Mutating a nanobody against a bacterial cytidyltransferase-like protein

The starting design was a nanobody that sat with its CDR2 and CDR3 loops across a patch of strands and helices on a bacterial cytidyltransferase-like domain-containing protein. All structures and binding effects described here were computed, and none was measured at the bench.

Target sequence: MIVVAVSGGFDPLHVGHLRSIKEAAKLGDKFMVILTRDDQLIQKKGYCFMPYEERKEILESIEGVDIVVPNVDAGITSNESLKYYRPDIFAKGGDRTEDNMPEIEKTTCKKIGCKIVYGVGGEKIQSSSWLVKKSTEQRNKVLVTAK

Starting nanobody: EVQLVESGGGLVQPGGSLRLSCAASGFTFDSSDAIHWVRRAPGKGEELVARLLLFFGSTYYADSVKGRFTISADISKNTAYLQMNSLRVEDTAVYYCARNDITSEEFNPGLNFDHWGQGTLVTVSS

Computed backbone of the complex, before any changes:
Amino acid sequence: MIVVAVSGGFDPLHVGHLRSIKEAAKLGDKFMVILTRDDQLIQKKGYCFMPYEERKEILESIEGVDIVVPNVDAGITSNESLKYYRPDIFAKGGDRTEDNMPEIEKTTCKKIGCKIVYGVGGEKIQSSSWLVKKSTEQRNKVLVTAK
Amino acid sequence: EVQLVESGGGLVQPGGSLRLSCAASGFTFDSSDAIHWVRRAPGKGEELVARLLLFFGSTYYADSVKGRFTISADISKNTAYLQMNSLRVEDTAVYYCARNDITSEEFNPGLNFDHWGQGTLVTVSS
Repeated sequence: MIVVAVSGGFDPLHVGHLRSIKEAAKLGDKFMVILTRDDQLIQKKGYCFMPYEERKEILESIEGVDIVVPNVDAGITSNESLKYYRPDIFAKGGDRTEDNMPEIEKTTCKKIGCKIVYGVGGEKIQSSSWLVKKSTEQRNKVLVTAK
Repeated sequence: EVQLVESGGGLVQPGGSLRLSCAASGFTFDSSDAIHWVRRAPGKGEELVARLLLFFGSTYYADSVKGRFTISADISKNTAYLQMNSLRVEDTAVYYCARNDITSEEFNPGLNFDHWGQGTLVTVSS
């Protein structure tokens, strides 16, 4: 049994995430999401768009997602999570390369026998931060035009 | 009431075997559970002996027991097991069964478990 993991906030979920999940799920027999906690999102990006339990329920509803577990790191990496959950494949999205991935995660994956697969889901076509920013810009444009 | 009840402890000679059982009541083991065996030897702190992640069937063993102990579960009996072979004097301890819901946001992989049993004593002596 080959277990594939992805990690992320999915805050909010978007079509790029769905494509990555579908592609990553084909790499093995079981698929898990290591889901960023609310406090980690606030530390990383200054806000939490959607609470953990809601993000978990949404992800659990996606065909191909077998389990959703919390990231157990104190910081913003997945290093301790990888040590604990020990997936066989750790799939990374389209903007991640060997050169920009945290060294500690690469070292951990080597020690536990976890293969890292980069570029899953193709080129980055969406981000949760772009969606949040774009909605604010669109609202501001409407308010200015209506004056 | 949620309970974990350990049994199967006792006195055994070095080189012998025991099988510990952990019967759950008040809830049913399912794929969200991590099941653990933790031991406390006389004058020592707690040591994680074994862990079973039910969803994946994956296991962890402490180096001191690797190759000798096997954790398993029978979901139809709502019971987890620790098969202990080639027992040594240093395996003498009270053995506890413990469980977490690994899907909870509050989940922490340390020795802070949602539920613990009362423990069962294993004594390995000539």

Residues are numbered sequentially along each chain, not by an antibody scheme. In CDR2, Arg51 and Leu53 leaned on target Tyr84, while Phe55 and Phe56 covered the target surface around Val3, Lys30, Met32 and Ile67. In CDR3, Ile102 and Thr103 met target Val69 and Ile67, Glu105 reached target Arg37 and Tyr52, and Phe107 and Pro109 gathered around target Val72 and Tyr84. Each mutant was built on the baseline, meaning the best design up to that point.

When Ile102→Leu was applied to CDR3, predicted binding went down. The isoleucine had rested on target Val69, and the mutant could not be placed reliably. The two side chains are isomers, so the position of the branch may have mattered, but there were no trustworthy new contacts to confirm that.

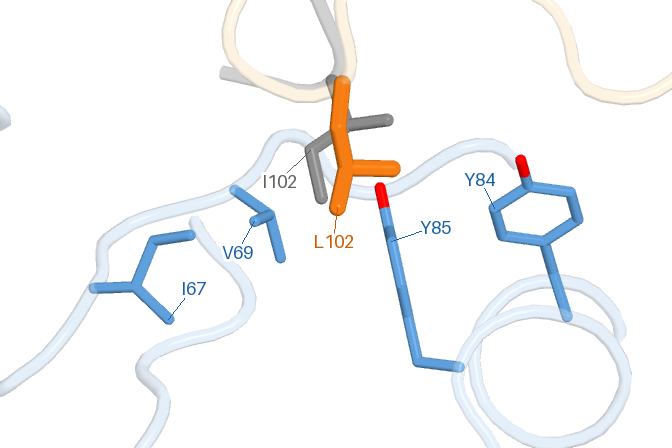
Ile102→Leu beside target Ile67, Val69, Tyr84 and Tyr85, with the old side chain gray, the new one orange and the target residues blue. The close-ups each come from a single predicted structure, whose polar contacts are dashed; only those that persist from model to model count as bonds in the text.

In the calculations, Ile102→Arg appeared to compromise binding, and again no dependable pose emerged. A long, charged side chain is an unlikely partner for target Val69. Together with the leucine result, this suggested a preference for a compact, β-branched hydrophobic residue, and Ile102 stayed.

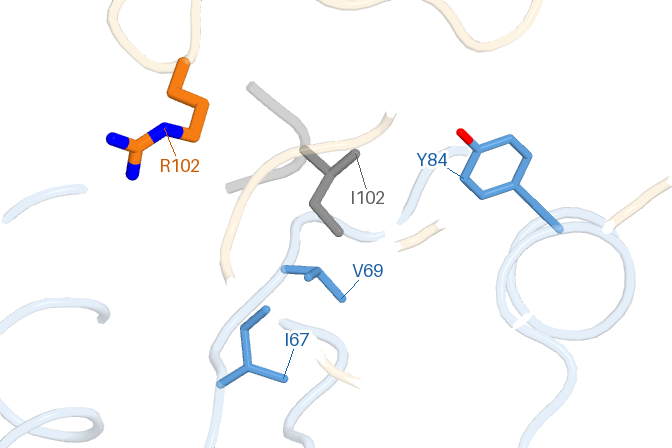
Ile102→Arg, laid onto the earlier design's pose, with target Ile67, Val69 and Tyr84.

Against the target, the Glu105→Tyr form was predicted to perform better than the baseline. This CDR3 glutamate had lain against target Arg37 and Tyr52 and hydrogen-bonded to the backbone of Asp38, but its charge sat close to the target carboxylates of Asp38 and Asp39. Tyrosine kept the packing with a neutral ring, probably relieving that repulsion. The mutant became the baseline.

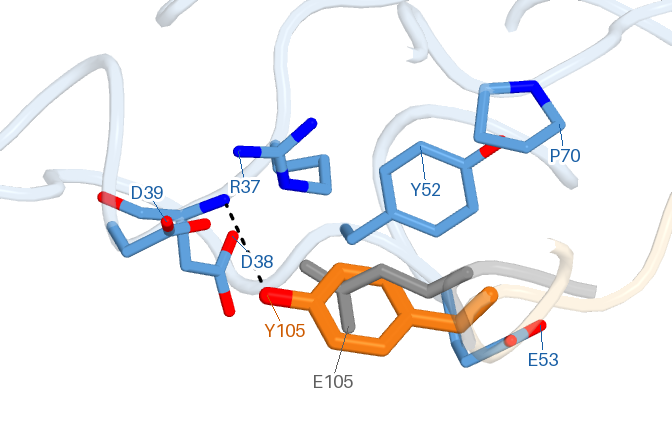
Glu105→Tyr among target Arg37, Asp38, Asp39, Tyr52, Glu53 and Pro70.

With Ser104→Asp, Pro109→Val and Asn112→Tyr together in CDR3, modelled engagement with the target faded. Position 104 only grazed target Pro70 in either form, and position 112 never found a steady partner. Val109 kept target Val72 but lost the proline's contact with Tyr84. Nearby, binder Thr103 lost its backbone hydrogen bond to target Lys56, and binder Phe107 came off target Tyr85. The loop may have shifted, though no single mutation could be blamed.

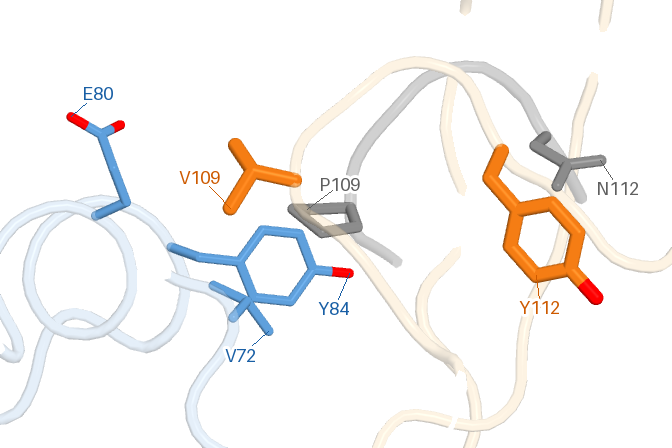
Pro109→Val and Asn112→Tyr with target Val72, Glu80 and Tyr84.

When Ala34→Tyr in CDR1 was combined with Thr103→Ile and Pro109→Phe in CDR3, predicted binding fell sharply. Ala34 had just brushed target Tyr84, Thr103 had engaged target Lys56 and Ile67, and Pro109 had fitted against target Val72 and Tyr84. All three replacements added bulk, so crowding was plausible, but the mutant had no reliable placement from which to judge.

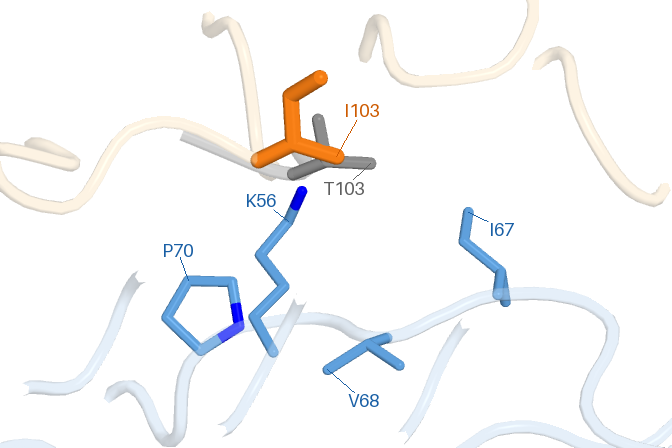
Thr103→Ile with target Lys56, Ile67, Val68 and Pro70.

By the predictions, Phe56→Thr in CDR2 appeared to boost binding greatly. The phenylalanine had covered target Val3 and Met32, whereas threonine touched only Val3. Its binder neighbour Phe55, however, now reached both of those residues and gained a backbone hydrogen bond to target Lys30. The adjacent rings had probably been competing for one hydrophobic patch, and removing one let the other settle in. Thr56 joined Tyr105 in the baseline.

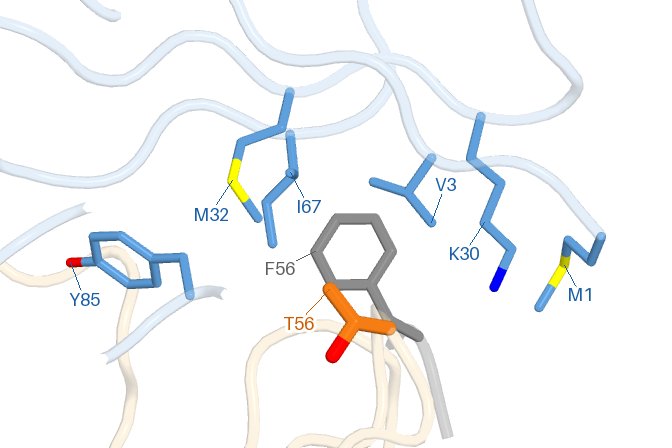
Phe56→Thr with target Met1, Val3, Lys30, Met32, Ile67 and Tyr85.

The Thr56→Gly form was computed to perform on a par with the baseline. Threonine's packing on target Val3 gave way to glancing contact with Met1 and Val3, and binder Phe55 lost its backbone hydrogen bond to target Lys30. Threonine's advantage over phenylalanine therefore seemed to lie mostly in being small. The baseline kept Thr56.

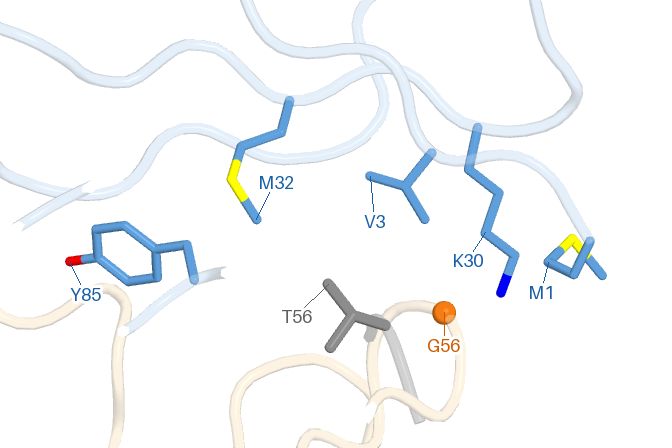
Thr56→Gly with target Met1, Val3, Lys30, Met32 and Tyr85.

The Phe107→Ile mutant's predicted engagement with the target weakened. This CDR3 ring had spanned target Pro70, Val72, Tyr84 and Tyr85, of which isoleucine reached only Pro70 and Tyr84. The backbone bond from binder Phe55 to target Lys30 also went. Hydrophobicity alone was apparently not enough at a site this broad.

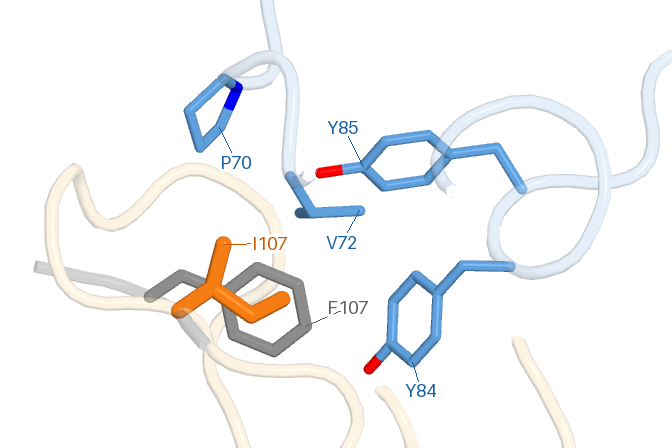
Phe107→Ile with target Pro70, Val72, Tyr84 and Tyr85.

When Phe107→Gly was applied, computed binding dropped. With no side chain, the position made no lasting contact with the target, and binder Phe55 again lost its bond to target Lys30. Both substitutions pointed to a need for the ring's wide, flat surface, and Phe107 was retained.

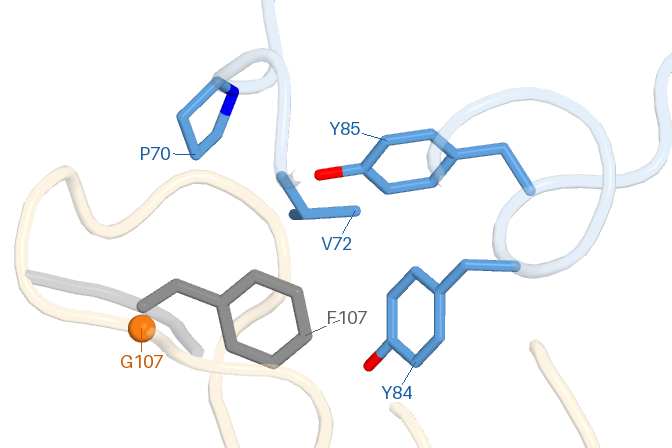
Phe107→Gly with target Pro70, Val72, Tyr84 and Tyr85.

In the modelling, Phe55→Trp in CDR2 appeared to compromise binding severely. Phenylalanine had nestled among target Val3, Lys30, Met32, Asp66 and Ile67. Tryptophan kept all of these and the backbone hydrogen bond, and even added target Phe31, although binder Ile102 lost a contact it had been making with target Ile67. The contacts did not explain so large a penalty.

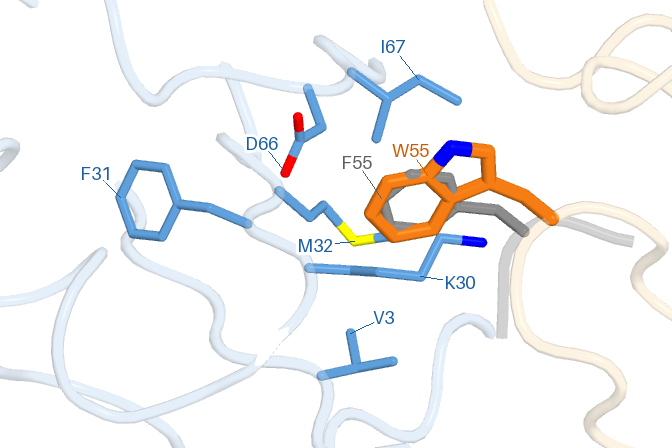
Phe55→Trp with target Val3, Lys30, Phe31, Met32, Asp66 and Ile67.

Against the target, the Ala34→Glu form was expected to perform worse than the baseline. Where the CDR1 alanine had hardly reached target Tyr84, glutamate pressed against it and formed a hydrogen bond. But binder Leu53 came away from that same tyrosine, and binder Tyr105 lost a hydrogen bond that it made in the baseline to the backbone of target Asp38. The new interaction seemed to cost more than it returned.

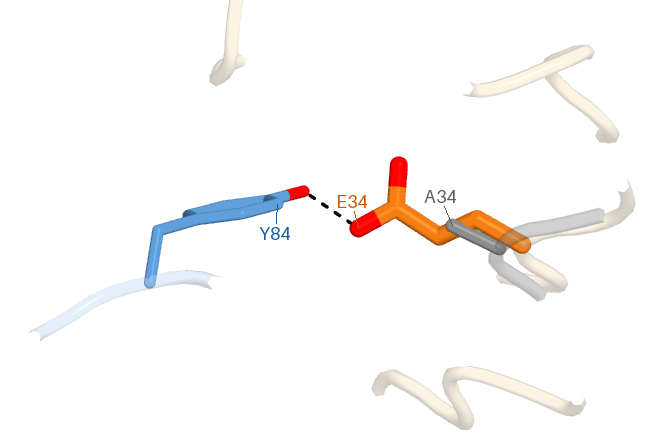
Ala34→Glu beside target Tyr84.

The Phe55→Leu mutant's modelled engagement faded steeply. Leucine held on to target Lys30 and Ile67 but gave up Val3, Met32, Asp66 and the backbone hydrogen bond, while binder Ile102 again left target Ile67. It presumably could not fill the surface that the phenyl ring had covered.

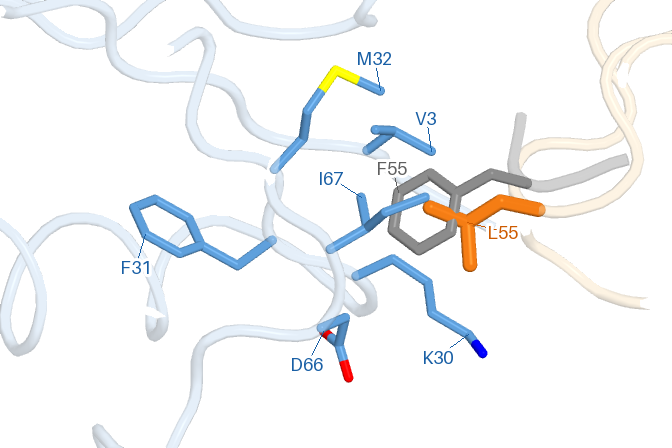
Phe55→Leu with target Val3, Lys30, Phe31, Met32, Asp66 and Ile67.

When Phe55→Val was introduced, predicted binding went down. Valine touched only target Met32 and Ile67. Binder Ile102 lost target Ile67, and binder Tyr105 lost its bond to target Asp38. New hydrogen bonds, from binder Ser31 to target Lys30 and from binder Thr56 to the backbone of target Tyr85, may explain why the loss was milder than with leucine. With larger and smaller replacements both disfavoured, the site seemed to select for phenylalanine's particular shape.

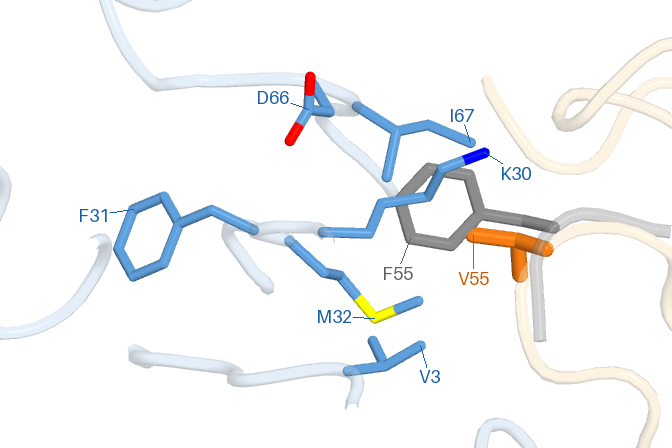
Phe55→Val with target Val3, Lys30, Phe31, Met32, Asp66 and Ile67.

According to the calculations, Leu53→Tyr in CDR2 appeared to weaken binding greatly. The leucine had been tucked against target Tyr84 and Tyr85, and the mutant gave no convincing bound arrangement. There may have been no room for a longer, rigid ring, though no new contacts were available to show it.

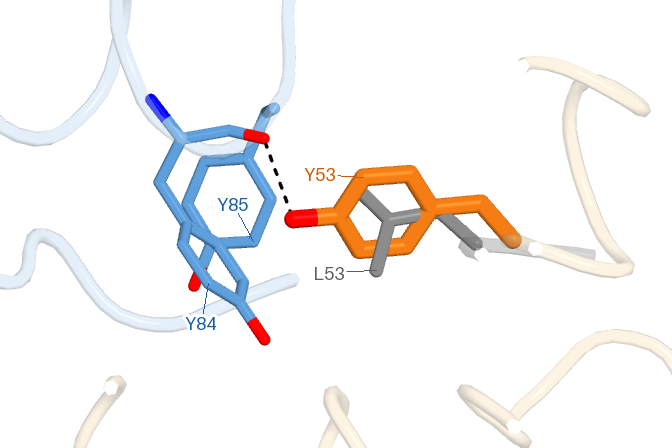
Leu53→Tyr with target Tyr84 and Tyr85.

The form carrying Ser31→Asp, Thr56→Gly and Asn108→Ala was predicted to perform better than the baseline. In CDR1, Ser31 had merely skimmed target Ile67, whereas Asp31 formed a salt bridge with target Lys30. Gly56 traded packing on target Val3 for light touches on Met1, Val3 and Lys30, and CDR3 position 108 had no steady contact before or after. Binder Arg51 gained a hydrogen bond to the backbone of target Tyr84, while binder Phe55 lost its bond to target Lys30 and binder Ile102 left target Ile67. The salt bridge was an attractive explanation, since Gly56 alone had been neutral, but Asp31 was never tested separately. All three mutations were kept.

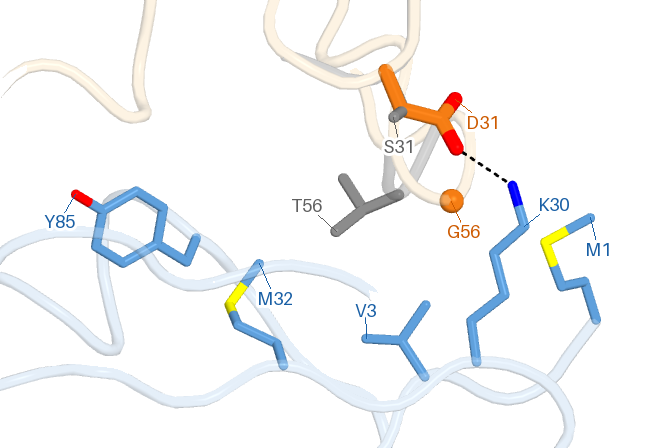
Thr56→Gly and Ser31→Asp with target Met1, Val3, Lys30, Met32 and Tyr85.

That mutant was the best overall, differing from the start by Ser31→Asp, Phe56→Gly, Glu105→Tyr and Asn108→Ala. Its interface was modelled with confidence, and its predicted binding was far better than that of the starting design.

Final nanobody: EVQLVESGGGLVQPGGSLRLSCAASGFTFDDSDAIHWVRRAPGKGEELVARLLLFGGSTYYADSVKGRFTISADISKNTAYLQMNSLRVEDTAVYYCARNDITSYEFAPGLNFDHWGQGTLVTVSS

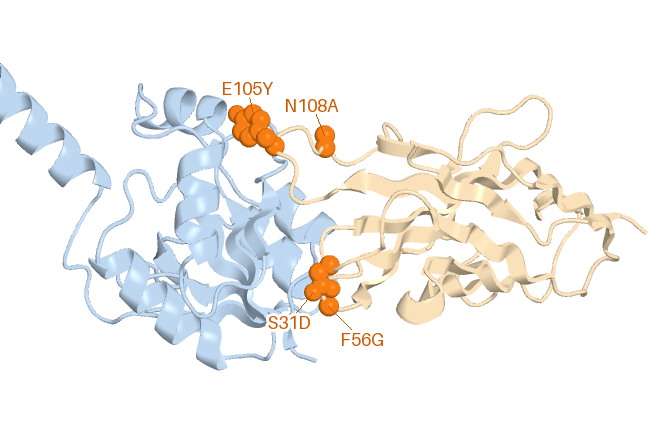
The whole final complex, with the target pale blue, the binder pale orange and the side chains that differ from the start as orange spheres.

For this target, the predictions favoured a binder anchored by two phenylalanines: Phe55 on the target patch around Val3, Met32 and Ile67, and Phe107 across target Pro70, Val72, Tyr84 and Tyr85. Around these, they favoured keeping the binder's compact hydrophobic Leu53 and Ile102, with Arg51, Thr103 and Pro109 in support, although those last three were never probed alone. Binder position 56 did best when small, position 105 with a neutral aromatic beside the target's aspartates, and position 31 possibly with an acid facing target Lys30. The things to avoid were a second ring next to Phe55, negative charge near target Asp38 and Asp39, extra bulk around target Tyr84, and reshaping either anchor, even when the replacement added a contact.